The residue that stands out at this site is a helix-borne aspartate, which faces both an arginine and a tyrosine of the starting nanobody. The target is a DUF4123 domain-containing protein from Acinetobacter, possibly just one domain of it. All structures and binding effects here are computed, not measured, so they may be mistaken.

Target: MINTDHPYFFINSLLDSESAYSLSKYTYLPDSLSDDRIINTISGEDFSIDYVNSILKSLKEDQELAFHSLVKTKSRKIYHIPMIDFSTSRLDREVYYRLKNFIDYKILSDMTFYSTGNSFHAYSSKLLTHKEWLKFMGSLLLVNPSNSSLKIIDNRWIGHRIMSGFSSLRWSNNSGIYKTLPKKTTFNLL

Starting nanobody: EVQLVESGGGLVQAGGSLRLSCAASGRTLSKYNMGWFRQAPGKERTFVARILKYAAFTYYADSVKGRFTISRDNAKNTVYLQMNSLKPEDTAIYYCAAIKLLIPDDRYDYWGQGTQVTVSS

This is the structural model for those sequences.
């Protein structure tokens, strides 16, 4: 059963009852272009903690659950929830300043961060149009320093998400590949 | 239609505190993300604080972090801004705003008429 430090509670605070949201069950295949995800679409009205716990219990041994960026409104407008998949082991002052330099402040100021054990995820409350989402995904590539092998943002995730047309971040810990469920955290600015 | 009415503004000395209220009529605020904004004389309206509709998540402008606290009471259909350690640069008209979906241009669907906060040195 997920608790209040899980990303569901951030997303629940954003839900519009008449909009559609997407989750998927998937097997992690890092070097494959194949994406045989099983996509579940749910209205904001029906997107309860019981639904999430039920879908988590339905995962096969090799599967994980991901939440998707796509929001389809009643009027058929398409938006994206901004997401970041980090590859750094630290959310420190250097990481914060690089995010600040390259990400629109309106998006960054509303971000919430989650530890994944080895790295981090982030979500913002500021919905983006598809064009704005592509620009945002491009800006994430610039967060990684141009003159260093140090990677802050996971470039492979960016590639896969742009090619698929949506961002997605893991909401489960089921397949044995990962250390923890996502858990709310903050920057260490000391 | 949602009507938003701010109250609690006034004159306070630097270092003092005020609590602003934003009461809604027409529709319940429980379905809305709520924000506080401010406009100093001759300046554009700027973001102060935001609270998401289910209350777990709050966000603040860097200039007010640690001094201001946004909260909501859905039973009273009211949003609050507790302002502590006030500075003369906090002097502004403060506006409450409501929106269902947040987009980057900070366009809100409903706005109050504002309440004046004046911080004397």

Numbering is sequential along each chain, not by an antibody scheme. Swaps are always in the binder, and each candidate is compared with the parent sequence, the best design so far.

The first candidate combines Leu52Arg, Tyr59His and Leu101Ile. In CDR2, Leu52 rests on target Phe10, Ser13 and Leu14, while Tyr59 lies against that aspartate, Asp110, and hydrogen-bonds to Thr112. Leu101 in CDR3 touches target Leu127. The thing to know about this trio is that it greatly weakens the predicted interaction. No reliable pose emerges. Putting a charge into a greasy patch is a plausible cause, though any of the swaps could contribute.

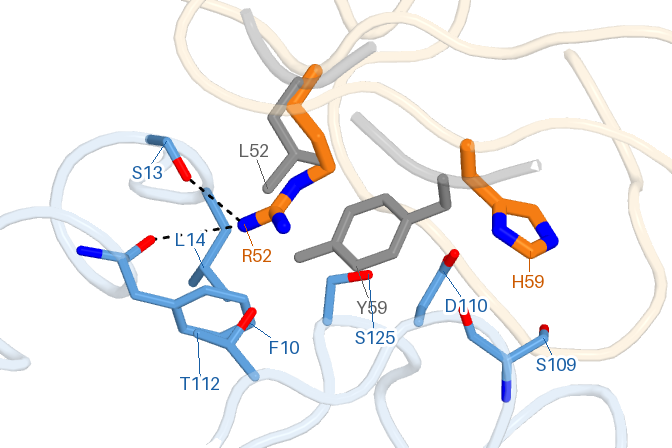
Leu52Arg and Tyr59His near target Phe10, Leu14, Asp110 and Thr112, with old side chains gray, new ones orange and target residues blue. The close-ups each come from a single predicted structure, whose polar contacts are dashed; some don't hold up in repeat predictions, and the text doesn't count them.

Next come Tyr59Pro, Leu102Gly and Asp105Ser. Besides Tyr59, these replace Leu102, which packs against target Ser125 and Lys126 and pairs backbones with Leu127, and Asp105, which has no lasting contact. When you put them into the binder, predicted affinity falls steeply. The model finds no convincing placement, perhaps because two contact side chains are lost and glycine loosens CDR3.

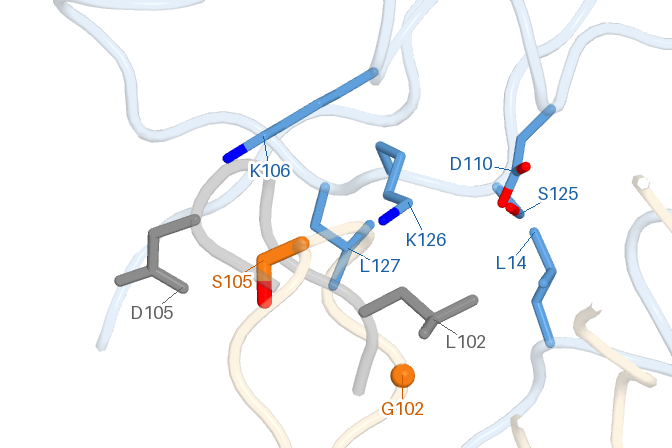
Leu102Gly and Asp105Ser overlaid on the parent's pose, near target Ser125, Lys126 and Leu127.

Phe57Tyr comes with Ile103Leu. Phe57 sits among target Phe9, Phe10, Thr112 and Lys184, while Ile103 grazes Tyr79, Lys126 and Leu127. With this pair, the modelled hold on the target loosens a great deal. Tyr57 keeps the packing and adds hydrogen bonds to target Tyr114 and the Thr4 backbone, but Leu103 loses touch, and the binder gives up contacts with target Leu15, Ser125 and Leu127. The new bonds may come at the cost of the overall fit.

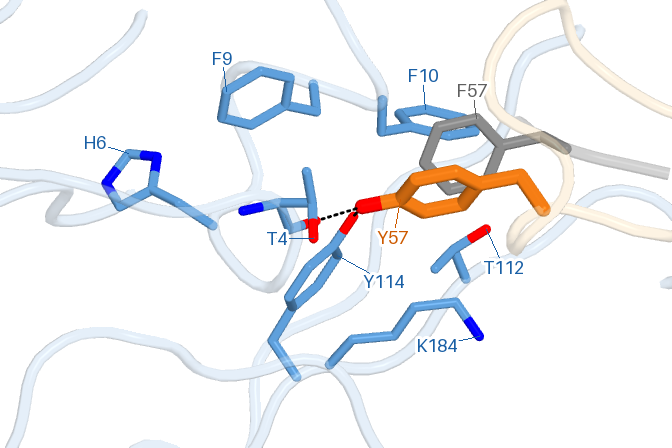
Phe57Tyr among target Thr4, Phe9, Phe10 and Tyr114.

Phe57Trp and Leu102His alter the ring beside target Phe9 and Phe10 and the leucine beside Lys126. The thing to know here is that the computed interaction becomes far weaker. There is no trustworthy pose to inspect, but tryptophan could be too bulky, or histidine too polar.

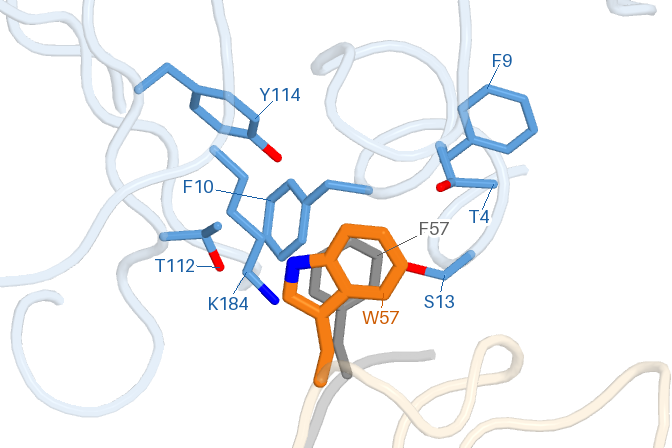
Phe57Trp beside target Phe9, Phe10 and Thr112.

Another candidate pairs Tyr54Asp with Leu102Ile. Tyr54 leans on target Asn12 and Ser13, and Leu102 on Ser125 and Lys126. When you make these swaps, predicted affinity holds about level, so the original remains the parent sequence. Ile102 reproduces leucine's contacts, Asp54 only brushes target Phe9 and Ser13, and binder Ala56 gains a backbone hydrogen bond to Lys184. The ring at 54 appears dispensable.

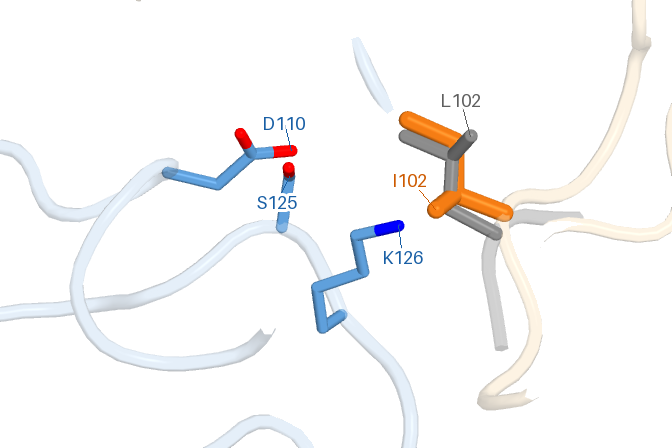
Leu102Ile beside target Ser125 and Lys126.

Arg50Thr and Tyr54Met replace that same ring and an arginine that forms a salt bridge with target Asp110, despite the like charge of Lys126 nearby. With both, the predicted grip loosens sharply, leaving no dependable pose. Since position 54 has already tolerated a change, the lost salt bridge is the likelier culprit.

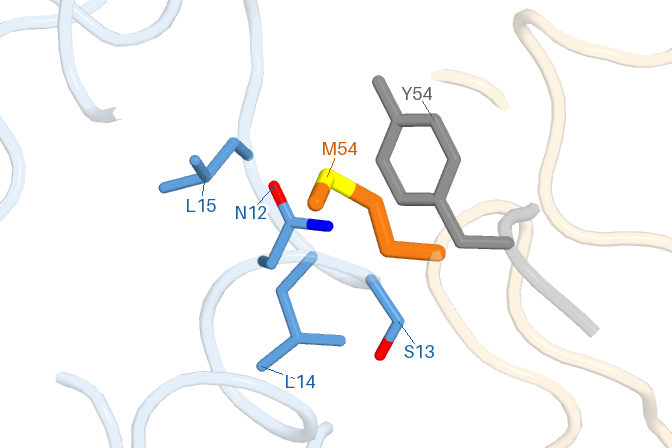
Tyr54Met overlaid on the parent's pose, near target Asn12 and Ser13.

Phe57Trp returns alongside Asp106Trp, again changing the ring against target Phe9 and Phe10. Binder Asp106 forms a salt bridge with target Lys126. What you should know is that the predicted interaction weakens drastically. No credible pose results. Tryptophan at 57 is again suspect, but removing the charge pair could be enough.

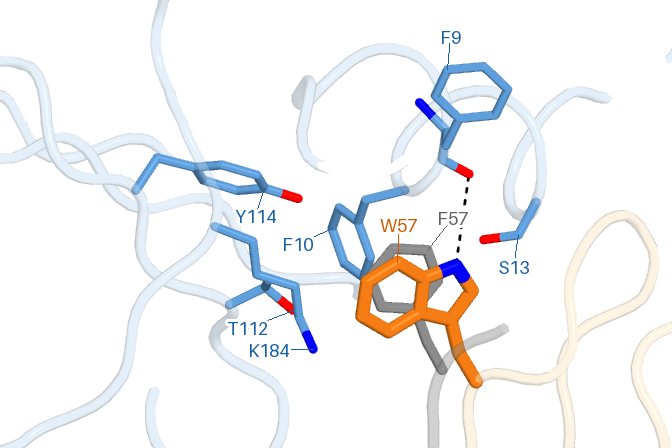
Phe57Trp near target Phe9, Phe10 and Lys184.

Now take Leu102Ile with Pro104Met. Leu102 lies along target Ser125 and Lys126, and Pro104 touches only Leu128. When you put these in, predicted affinity rises, and this becomes the parent sequence. Met104 reaches target Asp104, Lys106, Ile107 and Glu132 as well as Leu128, while Ile102 keeps the old contacts. The long, flexible methionine probably supplies the gain by covering surface that proline cannot reach.

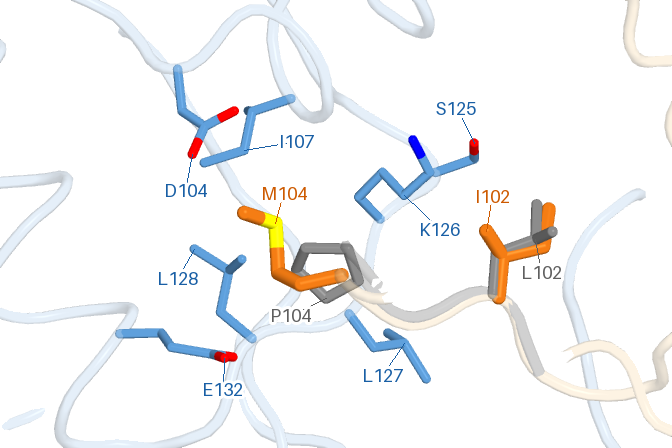
Pro104Met and Leu102Ile against target Ile107, Lys126, Leu128 and Glu132.

Tyr54Arg and Ala56Gly change the ring on target Asn12 and Ser13 and an alanine that just skims Lys184. With them, the modelled hold is essentially unchanged, and neither is kept. Arg54 touches only Ser13, while the Gly56 backbone hydrogen-bonds to Lys184, so a small loss may offset a small gain.

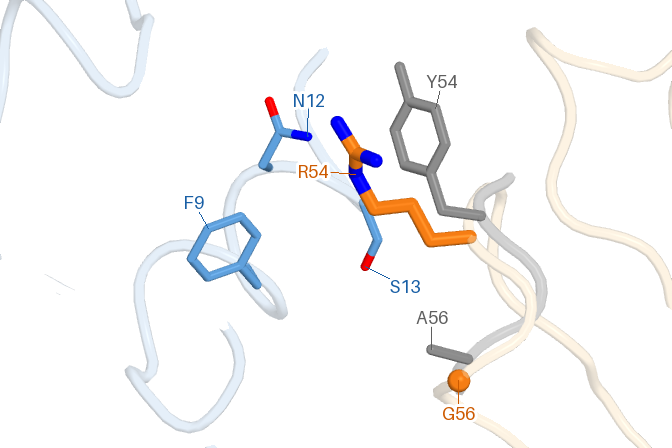
Tyr54Arg and Ala56Gly, with target Phe9, Asn12 and Ser13.

Leu52Tyr, Tyr54Asn and Ile103Val arrive together. In this parent, Leu52 contacts target Phe10, Ser13, Leu14 and Ser125, Tyr54 contacts Asn12 and Ser13, and Ile103 rests on Tyr79. The thing to know is that the computed interaction is much weaker. Tyr52 hydrogen-bonds to target Asp110 and Ser125 but leaves Phe10, Asn54 keeps only Ser13, and Val103 stays on Tyr79. Binder Phe57 also loses target Thr112, and framework Asp62 loses target Tyr105, suggesting that the larger residue at 52 displaces its neighbors.

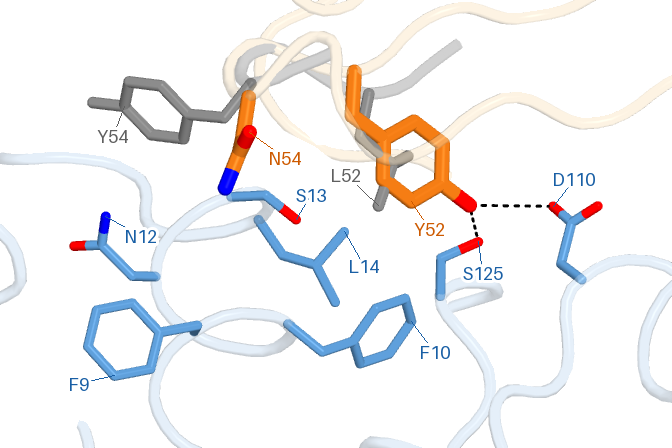
Leu52Tyr and Tyr54Asn near target Phe10, Ser13, Asp110 and Ser125.

Asn33Pro and Ile99Val involve a CDR1 residue that hardly reaches target Ser13 and a CDR3 residue with no persistent contact. When you put them into the binder, predicted affinity rises, and both join the parent sequence. Neither makes a new contact, but binder Lys53 now pairs backbones with target Ser13, and Tyr54 packs against Phe9 and hydrogen-bonds to Asn12. The effect looks indirect, perhaps through loop shape.

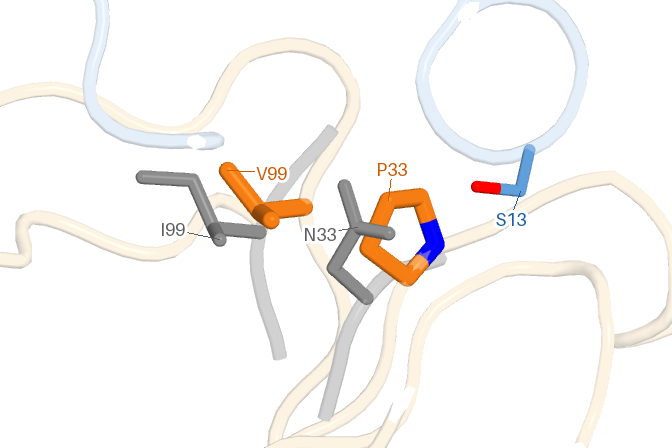
Asn33Pro and Ile99Val, with target Ser13.

Then there are Lys100Arg and Ile103Val. Binder Lys100 makes glancing contact with target Leu14 and Asp16, and Ile103 sits on Tyr79. With this pair, the predicted hold stays about the same, so the parent stands. Val103 keeps Tyr79 and Arg100 forms a salt bridge with Asp16, which may add little because water competes for surface charges.

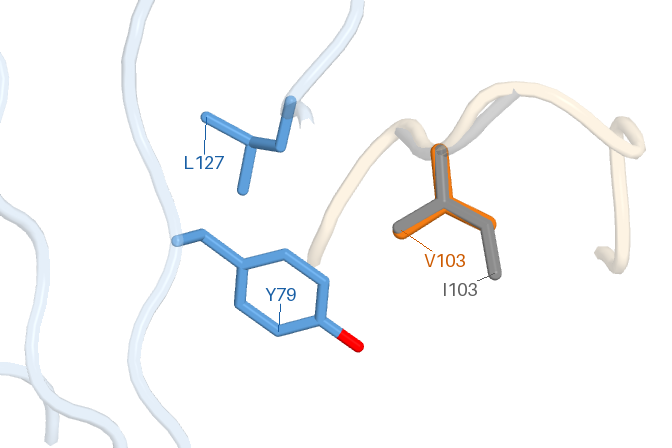
Ile103Val beside target Tyr79 and Leu127.

Tyr54Trp and Ile102Glu replace the tyrosine on target Phe9, Asn12 and Ser13 and the isoleucine on Ser125 and Lys126. The thing to know about them is that they severely weaken the predicted interaction, and no pose can be trusted. Glutamate might seem a natural partner for Lys126, but this spot probably wants nonpolar packing. Tryptophan's bulk could also matter.

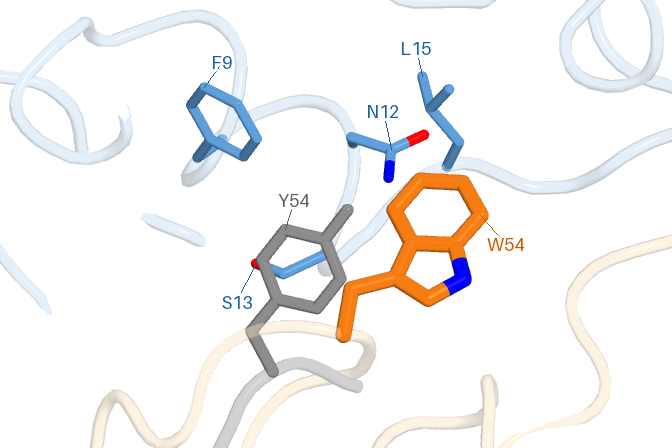
Tyr54Trp overlaid on the parent's pose, near target Phe9, Asn12 and Ser13.

Tyr54Leu and Ile102Phe change the same two residues, with the same starting contacts. When you put these in, predicted affinity falls. Leu54 keeps target Phe9 and Ser13 but loses the Asn12 hydrogen bond, while Phe102 retains isoleucine's contacts and adds Leu14. Binder Ala56 also bonds to Lys184. The contacts don't clearly explain the drop, though the ring may fit awkwardly.

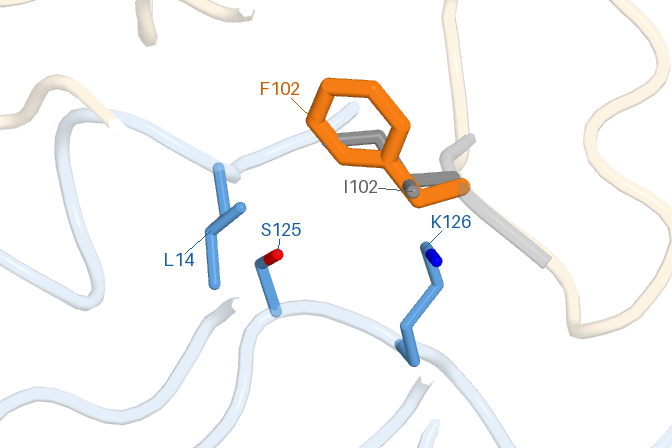
Ile102Phe among target Leu14, Ser125 and Lys126.

Thr28Ser accompanies a repeat of Tyr54Arg and Ala56Gly. Thr28 in CDR1 has no stable contact, Tyr54 engages target Phe9, Asn12 and Ser13, and Ala56 skims Lys184. With these three, the modelled hold tightens, and all are kept. Arg54 packs against Phe9 and Ser13, Gly56 hydrogen-bonds to Lys184 through its backbone, and Ser28 stays clear of the target. The swaps at 54 and 56 were neutral together earlier, so either the Pro33 and Val99 background or Ser28 may make the difference.

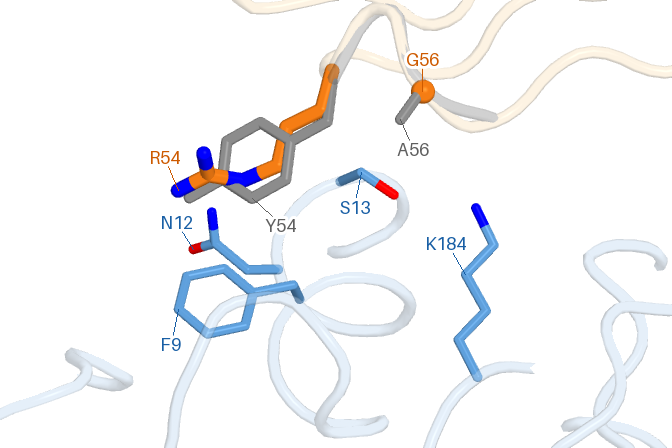
Tyr54Arg and Ala56Gly near target Phe9, Ser13 and Lys184.

That candidate is the best overall, with a confidently modelled interface and far better predicted binding than the start. It carries Thr28Ser, Asn33Pro, Tyr54Arg, Ala56Gly, Ile99Val, Leu102Ile and Pro104Met.

Final sequence: EVQLVESGGGLVQAGGSLRLSCAASGRSLSKYPMGWFRQAPGKERTFVARILKRAGFTYYADSVKGRFTISRDNAKNTVYLQMNSLKPEDTAIYYCAAVKLIIMDDRYDYWGQGTQVTVSS

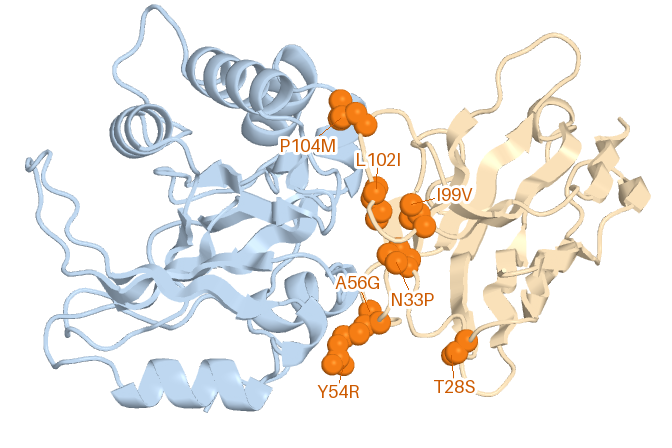
The final complex, with the target pale blue, the binder pale orange and the changed side chains as orange spheres.

So what does this target want? Bearing in mind that no swap was tested alone, the predictions favor a CDR2 with Leu52 and Phe57 against target Phe10, Tyr59 at Thr112, and Lys53 bonding to the backbone around Ser13. They favor keeping the salt bridges from binder Arg50 to target Asp110 and from binder Asp106 to target Lys126. In CDR3 they favor leucine or isoleucine at 102, paired with the target Leu127 backbone, isoleucine or valine at 103 on Tyr79, and a long nonpolar methionine at 104. Position 54 is more flexible, with arginine preferred alongside Gly56, and Pro33 with Val99 seems to help indirectly. They argue against larger residues at 52 or 57, against glycine, charged or aromatic residues at 102, and against trading existing packing for extra hydrogen bonds.